The target is an addiction module antidote protein from Elstera, possibly one domain of it: MTAPYDPADYLTTPGRIQALLEVSFEEEDAETNGYLVVGALNAIVRKRGVAEVAAAAGLNPTGLYKMLSPGRQPSIATVLRVMRALGYRLAPIRLGEAEDGAEHSQSDNDG
The binder is a nanobody, and both chains are numbered sequentially as shown: EVKLVESGGGLVQPGGSLRLSCAASGSTFFLFALGWYRQTPGKQRDLVADIRRNGSLNYGDSVKGRFTISRDNTKNTVYLQMNSLKPEDTAVYYCYGLTFDLDSYWGQGTQVTVSS

The two are predicted to dock like this:
């Protein structure tokens, strides 16, 4: 009768897909070990279709499925192929030179 | 595995205020969003508010301007300040968490009753 929030419905717009990816890369550090990005890619690839994304990335579908499994750390080459297949390319964003004294405030703007 | 424990519900008069808290424990480093839904009997759960790991906020339309979500320095405890409460805000309030791989977690719920 009542239905809880369905987590799969989060990926209903390109803006939400982009936000999940952006936050995953932004929030990675030495302790998260790439697991945030892999989790986001896993969810997006499963929503889009593993076979479709694998074909676009030039990867074997079974291999892609395994590489994005919880606890795995795919190669940077794999991440770049998958991001390109999803319509993204990676670019570095320079951190502020005064990062040592930077505020903890979150902002949508960065350099 | 994320566990969510909410507290702070109760009975309050119309126009009053209440503050809810939700503490997350377990594998919390994987949380993308943490916040609240509410449910009245016979209806679906509705988004009240959430906060994403990077600090961005999201509010349901019926609570904008009256409710404020915030969090502590650990990012594992979130607070919902509810002001100008109306009888229509009467509901069970559930803490919810969403991981980066989009698994969801729910608390047990806390009753908020707005009645004279």
């Amino acid at each position: 009768m009542t239905a809880p929030y369905d987590p799969a419905d989060y990926l209903t717009t390109p803006g939400r897909i982009q936000a999940l990816l952006e936050v995953s890369f932004e929030e990675e550090d030495a302790e998260t070990n790439g697991y945030l990005v892999v989790g986001a890619l896993n969810a997006i690839v499963r929503k889009r279709g593993v076979a479709e994304v694998a074909a676009a990335a030039g990867l074997n579908p079974t291999g892609l499925y395994k590489m994005l499994s919880p606890g795995r750390q795919p190669s940077i080459a794999t991440v770049l192929r998958v991001m390109r297949a999803l319509g993204y390319r990676l670019a570095p964003i320079r951190l502020g030179e005064a990062e040592d004294g930077a505020e903890h405030s979150q902002s949508d703007n960065d350099g | 595995e994320v566990k969510l424990v909410e507290s702070g519900g109760g009975l309050v008069q119309p126009g009053g205020s209440l503050r809810l808290s939700c503490a997350a424990s377990g594998s919390t480093f994987f949380l993308f969003a943490l916040g609240w839904y509410r449910q009245t009997p016979g209806k679906q759960r509705d988004l009240v508010a959430d906060i994403r790991r990077n600090g961005s906020l999201n509010y349901g339309d019926s609570v904008k301007g009256r409710f404020t979500i915030s969090r502590d320095n650990t990012k594992n405890t979130v607070y919902l300040q509810m002001n100008s409460l109306k009888p229509e805000d009467t509901a069970v309030y559930y803490c919810y968490g969403l991981t980066f791989d989009l698994d969801s977690y729910w608390g047990q719920g806390t009753q908020v009753t707005v009645s004279s």
Everything below, structures and outcomes alike, is computed: a model judges each interface, and nothing has been measured in the laboratory.

The first candidate carries F32I + S104I. In the starting design, which is the first incumbent, F32 sits in CDR1 with its ring against the target's Y10, L20 and V23, while S104 in CDR3 rests against the target's P7. The predicted effect is strongly negative. The model settles on no trustworthy placement for either isoleucine, so there are no new contacts to read. Losing an aromatic ring from a greasy patch may be part of the reason, but the two mutations are not separated here. The starting design remains the incumbent.

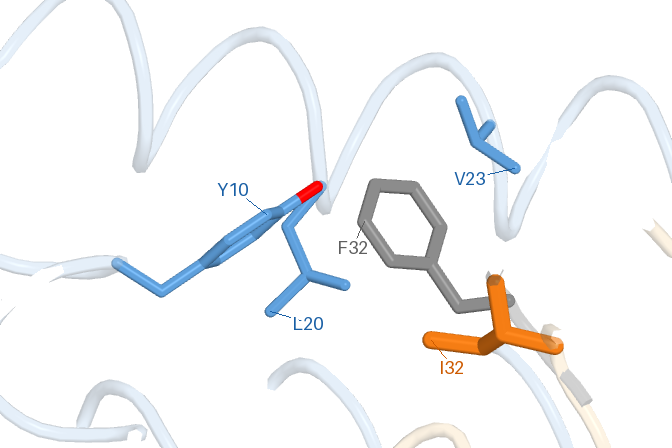
F32I in the binder's CDR1, with the old side chain in gray, the new one in orange and the target's Y10, L20 and V23 in blue. The close-ups each come from a single predicted structure, whose polar contacts are dashed; the discussion ignores those that don't recur across predictions.

Next comes R52L + L102I. R52, in CDR2, makes a hydrogen bond to the target's Y10. L102, in CDR3, lies against the target's L11, L20 and A43. This candidate outperforms the incumbent in silico and takes its place. L52 now only grazes V23, whereas I102 keeps all of its predecessor's neighbors and also reaches Y10. A plausible reading is that an uncharged side chain suits this largely nonpolar surface better than arginine does, even at the cost of a hydrogen bond. The share of each mutation is unknown.

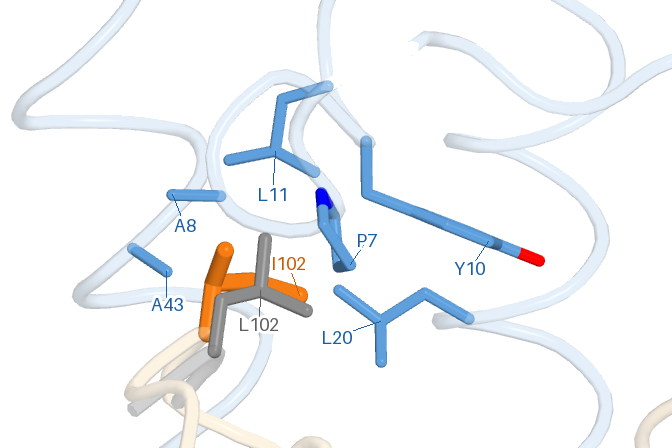
L102I in the binder's CDR3, with the target's P7, A8, Y10, L11, L20 and A43.

N54Y + Y96W is tried on the new incumbent. N54 in CDR2 touches the target's V23 and E27 and forms a hydrogen bond to E26; Y96 in CDR3 has no steady partner on the target. Predicted affinity decreases sharply. Y54 keeps V23 but loses both glutamates, while W96 gains a contact with Y5. The binder's F29 and Y37 also pick up contacts, with L36 and Y5 respectively, so added contact area does not rescue the design. The loss of a small polar side chain beside the glutamates may matter, though the pair cannot be split. The incumbent stays.

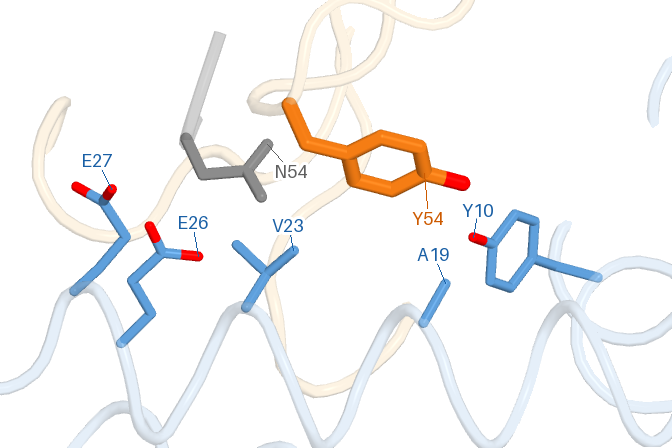
N54Y in the binder's CDR2, with the target's Y10, A19, V23, E26 and E27.

F32G tests the CDR1 phenylalanine by itself. In the incumbent, F32 is in contact with the target's Y10, A19, L20 and V23. The candidate is predicted to bind far worse. Glycine has no side chain to offer, and only a faint contact with L20 remains. The whole pose shifts: the binder's D50 forms a salt bridge with the target's R16, L52 moves against A19 and V23, and I102 loses L20. The likely reason is simple: without the large hydrophobic ring, this patch is left poorly filled, and the new contacts do not make up for it. The incumbent is unchanged.

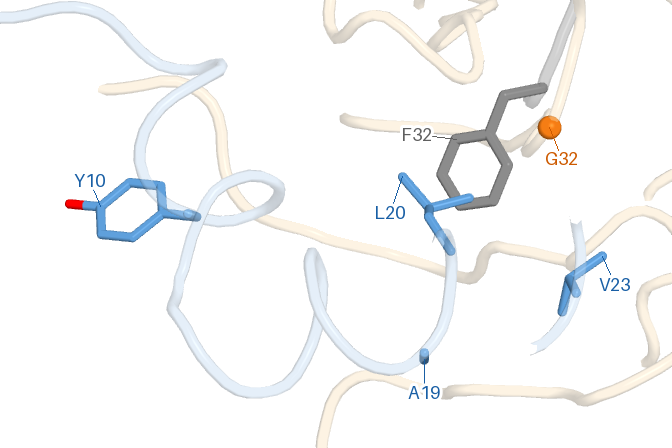
F32G in the binder's CDR1, with the target's Y10, A19, L20 and V23.

The following candidate combines F29L + N54G. F29, in CDR1, has only a slight contact with the target's L36. N54 is again the CDR2 residue that touches V23 and E27 and hydrogen-bonds to E26. Together the mutations are predicted to impair binding, though less drastically than F32G. L29 now lies against E31, an acidic residue that a greasy side chain cannot pair with, and G54 retains only weak contact with V23 and E27. The lost hydrogen bond is one possible cause, the mismatch at E31 another. The incumbent holds its place.

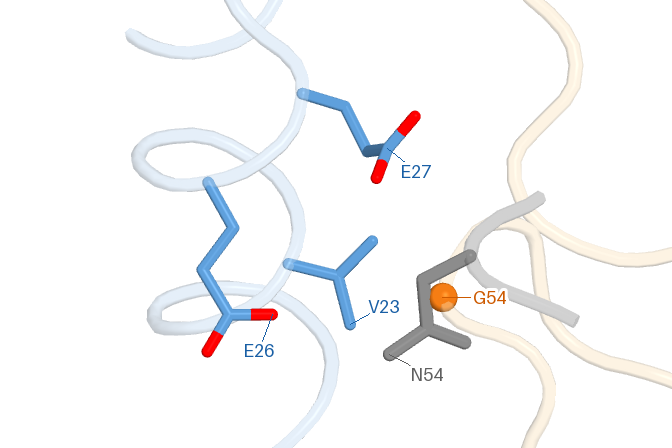
N54G in the binder's CDR2, with the target's V23, E26 and E27.

L98F + I102A changes two CDR3 residues at once. L98 touches the target's Y10, and I102 is in contact with Y10, L11, L20 and A43. In silico, the candidate underperforms the incumbent by a wide margin. F98 spreads over P7, Y10 and L11, and the binder's Y96 also reaches Y10, but A102 is left with A43 alone. Alanine is probably too small to cover the hydrophobic surface that isoleucine covers, and the larger ring at position 98 does not compensate. Whether that ring does harm of its own is not shown. The incumbent goes forward as it was.

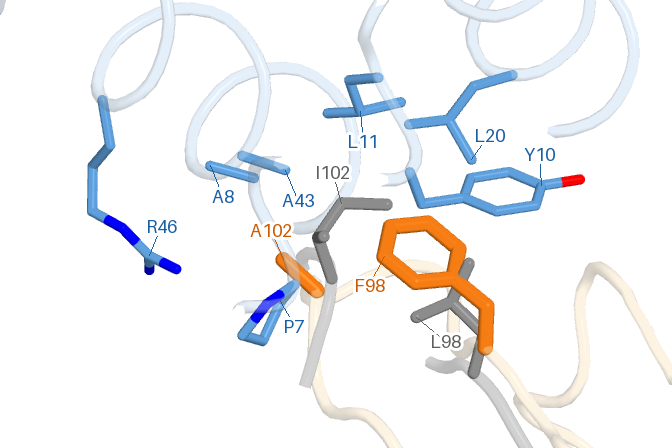
I102A and L98F in the binder's CDR3, with the target's P7, A8, Y10, L11, L20, A43 and R46.

S104D is a single mutation near the end of CDR3. In the incumbent, S104 has no steady contact with the target. The predicted effect is positive, and the candidate becomes the new incumbent. D104 rests against the target's P7, and the binder's framework residue Q39 gains a contact with T2. Because the mutation stands alone, the gain belongs to it. The reason is less clear: no partner for the negative charge appears among the contacts, so the slightly longer side chain reaching P7 is the most that can be offered.

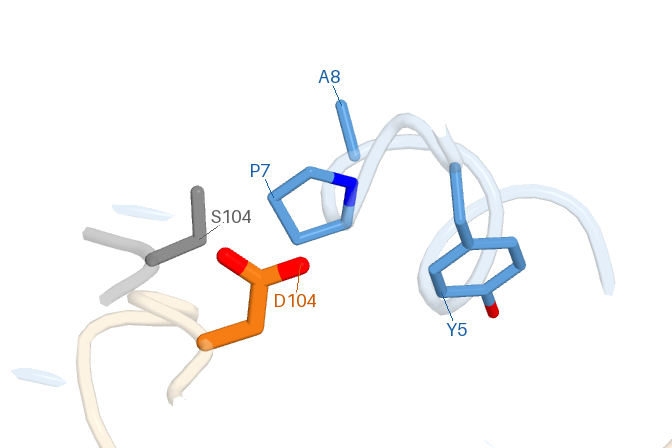
S104D in the binder's CDR3, with the target's Y5, P7 and A8.

F30L + A33L alters CDR1. F30 lies against the target's L36, while A33 has no steady target contact. Predicted affinity is essentially unchanged, so the incumbent is kept. L30 has a weaker hold on L36, but L33 reaches Y10. The pose shifts a little as well: Q39 loses T2, and the binder's W106 trades Y5 for A3. One hydrophobic contact may be offsetting another, which would fit the flat result, although other contacts move at the same time.

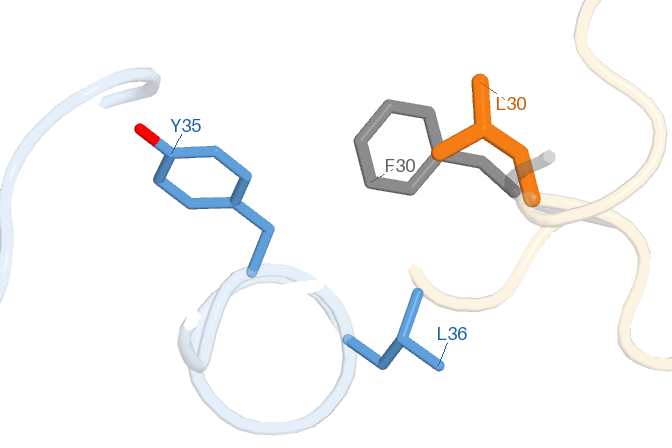
F30L in the binder's CDR1, with the target's Y35 and L36.

L52M is tried alone. L52 in CDR2 has light contact with the target's Y10, A19 and V23. For so modest a swap, the result is striking: the candidate is predicted to bind far worse. M52 retains only a light touch on V23. Methionine is also hydrophobic but more flexible, and it may settle less well here. Still, contacts this slight do not really explain so large a drop. The incumbent stands.

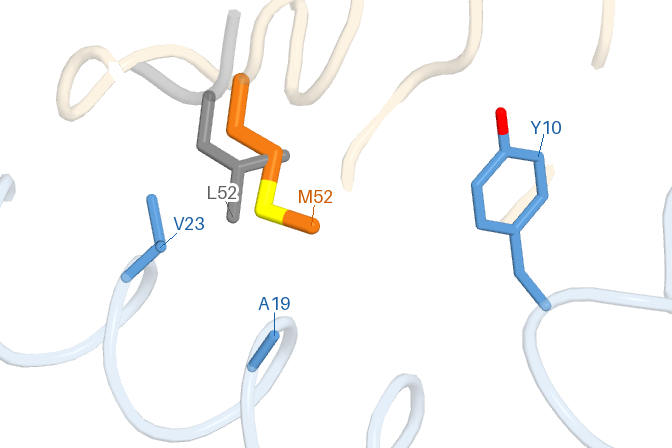
L52M in the binder's CDR2, with the target's Y10, A19 and V23.

D104E keeps the negative charge at position 104 and lengthens the side chain. D104 touches the target's P7. The candidate underperforms the incumbent in silico. E104 still touches P7, and the only other change is that Q39 loses its contact with T2. Charge alone is evidently not what the model favors at this position; the extra length may fit less well, but the contacts do not settle the matter. The incumbent is retained.

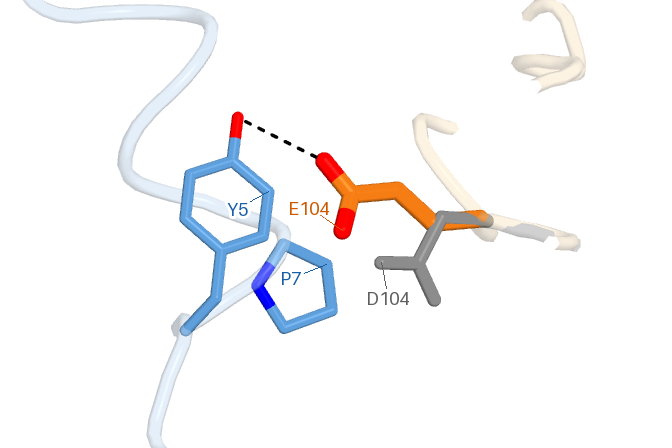
D104E in the binder's CDR3, with the target's Y5 and P7.

Y59R + F100Y pairs a marginal position with a central one. Y59, in CDR2, just reaches the target's G111. F100, in CDR3, sits against V23, S24 and L36, and its backbone hydrogen-bonds to the backbone of A40. Binding is predicted to be worse. R59 has no steady contact, and Y100 keeps the same side-chain neighbors but no longer shows the backbone hydrogen bond. Tyrosine's added hydroxyl may be unwelcome beside V23 and L36, yet the arginine could also contribute. The incumbent remains.

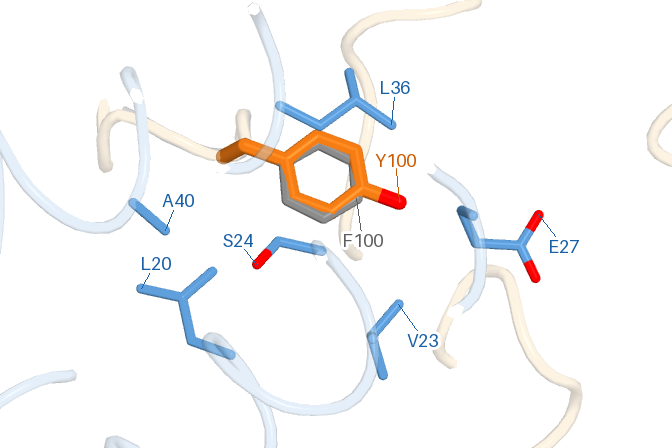
F100Y in the binder's CDR3, with the target's L20, V23, S24, E27, L36 and A40.

R53S + I102M comes next. R53 in CDR2 forms a salt bridge with the target's E27, and I102 in the current incumbent touches P7, L11, L20 and A43. The pair is predicted to impair binding. S53 still touches E27 but cannot form the salt bridge, having no charge. M102 exchanges P7 for Y10 and keeps the rest, and F29 gains L36. The lost charge pairing is the plainest candidate for the cause, though the methionine is not cleared. The incumbent does not change.

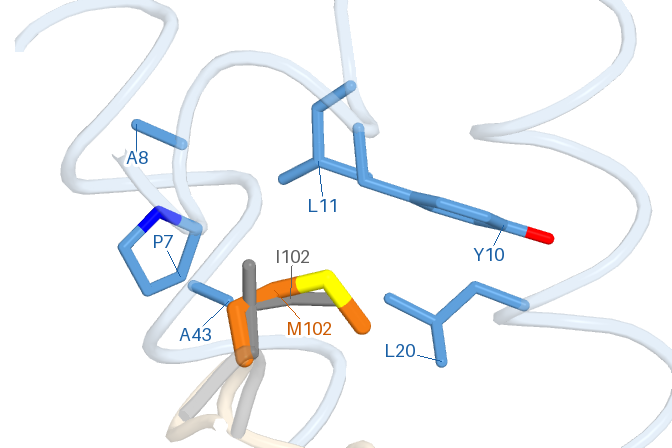
I102M in the binder's CDR3, with the target's P7, A8, Y10, L11, L20 and A43.

Y59R + D101F brings back the arginine at position 59, where tyrosine only brushes G111, and replaces D101, a CDR3 residue lying against the target's G39. Predicted affinity decreases. F101 gathers many neighbors, namely V38, G39, N42 and P70, and its backbone hydrogen-bonds to R46. The binder's F100 also reaches G39, but F30 loses L36 and Q39 loses T2. R59 again finds no steady partner. The large ring may win its own contacts at the expense of others nearby, but the pairing leaves this open. The incumbent survives.

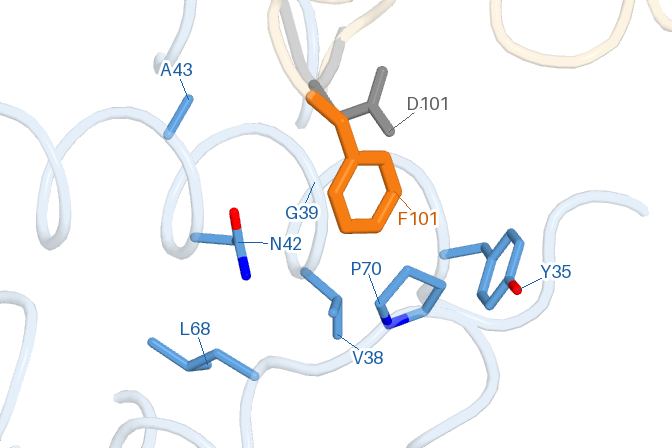
D101F in the binder's CDR3, with the target's Y35, V38, G39, N42, A43, L68 and P70.

L52F + I102L enlarges one hydrophobic side chain and reshapes another. L52 has its light contacts with Y10, A19 and V23; I102 touches P7, L11, L20 and A43. This candidate, too, is predicted to bind worse than the incumbent. F52 makes firmer contact with the same residues, while L102 loses L20 and Q39 loses T2. Leucine and isoleucine are equally greasy, so shape rather than polarity is the likelier issue at position 102, if that is where the loss arises. The incumbent is still the reference.

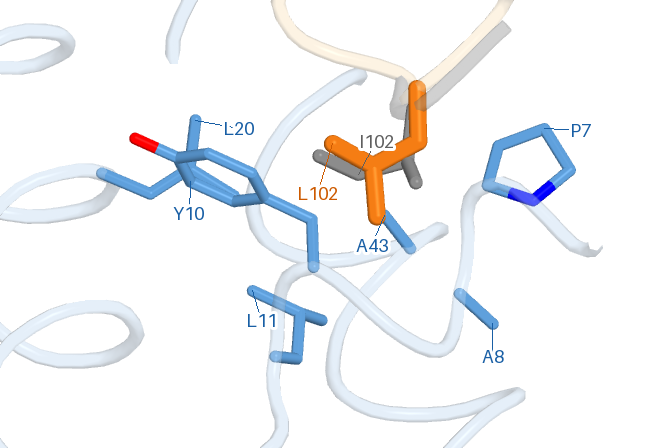
I102L in the binder's CDR3, with the target's P7, A8, Y10, L11, L20 and A43.

L52F + R53L combines the same phenylalanine with a change at its neighbor. L52 again has only light contacts, and R53 holds its salt bridge with the target's E27. The predicted effect is strongly negative. Neither new side chain is placed with confidence, so the contacts cannot explain the result. What is certain is that leucine cannot pair with E27's negative charge. The incumbent is carried on.

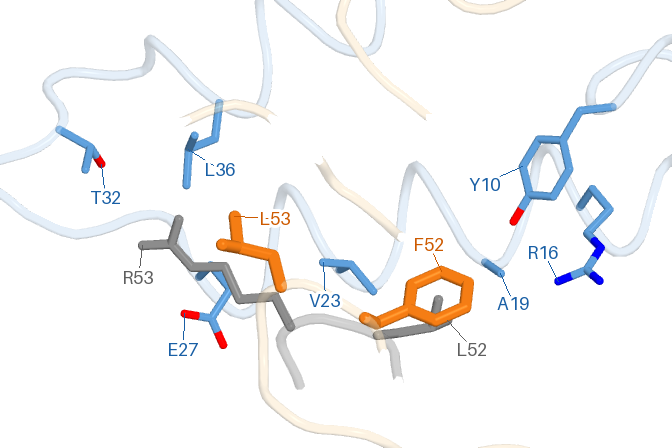
R53L and L52F in the binder's CDR2, with the target's Y10, R16, A19, V23, E27, T32 and L36.

I102Y + D104Y places two tyrosines in CDR3. I102 lies against P7, L11, L20 and A43, and D104 against P7. In silico the candidate falls far short of the incumbent. Y102's side chain hydrogen-bonds to the backbone of P7 and A8 and touches L11 and A43, but it loses L20; Y104 keeps P7. Elsewhere, D101 loses G39 and Q39 loses T2. New hydrogen bonds do not offset the change, perhaps because a bulky, partly polar ring suits the hydrophobic patch less well than isoleucine. The incumbent is not displaced.

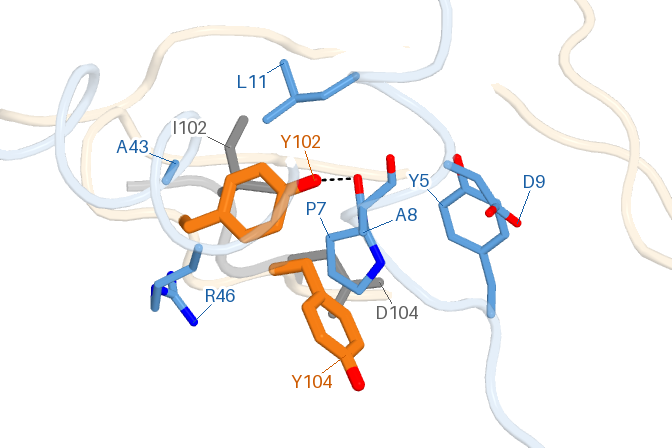
I102Y and D104Y in the binder's CDR3, with the target's Y5, P7, A8, D9, L11, A43 and R46.

N54V + I102W touches two positions seen before. N54 contacts V23 and E27 and hydrogen-bonds to E26; I102 has its usual neighbors P7, L11, L20 and A43. Predicted affinity drops steeply. V54 retains only V23, and W102 gains Y10 but gives up L11. The pose shifts, with F32 losing A19, D101 losing G39 and Q39 losing T2. Tryptophan's bulk may push the loop out of place, while valine cannot hydrogen-bond to E26 through its side chain; either could contribute. The incumbent stays put.

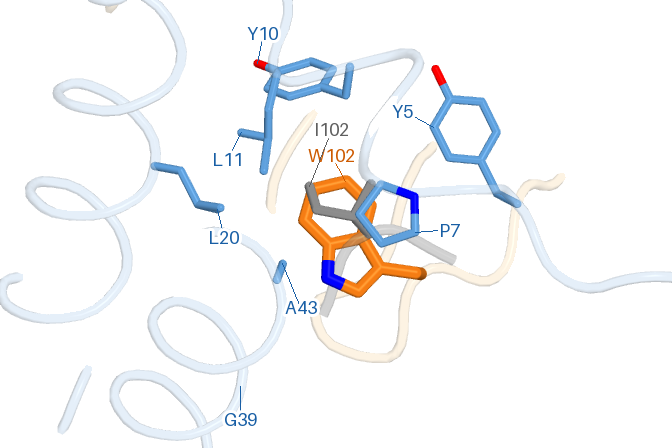
I102W in the binder's CDR3, with the target's Y5, P7, Y10, L11, L20, G39 and A43.

F29K + A33L returns to CDR1. F29 has slight contact with the target's T32 and L36, and A33 has no steady contact. The candidate is predicted to improve binding and replaces the incumbent. The binder's K29 forms a salt bridge with the target's D29 and touches E31 and T32, while L33 reaches Y10. The gain comes despite Q39 losing T2 and N54 losing its hydrogen bond to E26. A positive charge facing acidic residues is a sensible explanation. A33L made no clear difference when paired with F30L, which hints at the lysine without proving its role.

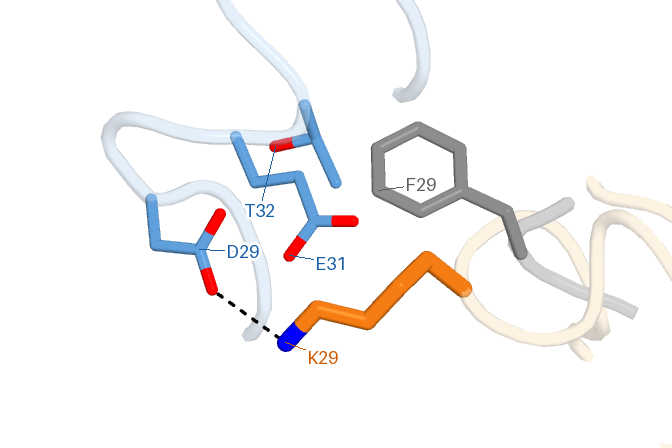
F29K in the binder's CDR1, with the target's D29, E31 and T32.

With no further candidates to compare, this last incumbent is the overall best, carrying R52L, L102I, S104D, F29K and A33L, and it is predicted to bind far better than the starting design: EVKLVESGGGLVQPGGSLRLSCAASGSTKFLFLLGWYRQTPGKQRDLVADILRNGSLNYGDSVKGRFTISRDNTKNTVYLQMNSLKPEDTAVYYCYGLTFDIDDYWGQGTQVTVSS

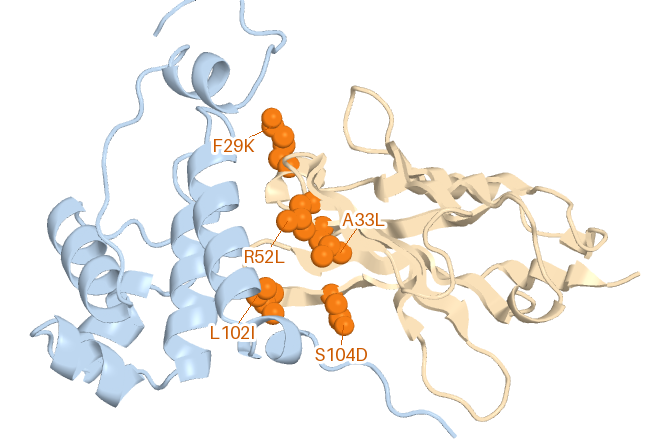
The whole final complex, with the target in pale blue, the binder in pale orange and the side chains that differ from the start as orange spheres.

What the predictions favor is a hydrophobic center with well-placed charges around it. In CDR1, F32 should stay a large aromatic ring against the target's Y10, A19, L20 and V23: glycine alone is severely costly, and isoleucine fails in a pair. In CDR3, position 102 favors isoleucine over P7, L11, L20 and A43. Alanine, methionine, leucine, tyrosine and tryptophan all appear in worse candidates, though always beside another mutation. F100 is best left as phenylalanine near V23 and L36, and D101 as aspartate by G39, again on paired evidence.

Around that center, charge should match the target's acidic residues. R53 pairs with E27, and both candidates that remove it do worse; K29 facing D29 belongs to a pair that helps. At position 54, asparagine outlasts tyrosine, glycine and valine, all tested in pairs, yet its hydrogen bond to E26 is absent from the final design and so is not indispensable. Position 52 favors leucine, with methionine clearly worse by itself, and position 104 favors aspartate over both serine and glutamate in single changes.

The things to avoid are shrinking the side chains that cover the hydrophobic patch, putting greasy residues where a charge pairs with E27, and assuming that a bigger ring or an extra contact must help. Several candidates gain contacts and are still predicted to bind worse.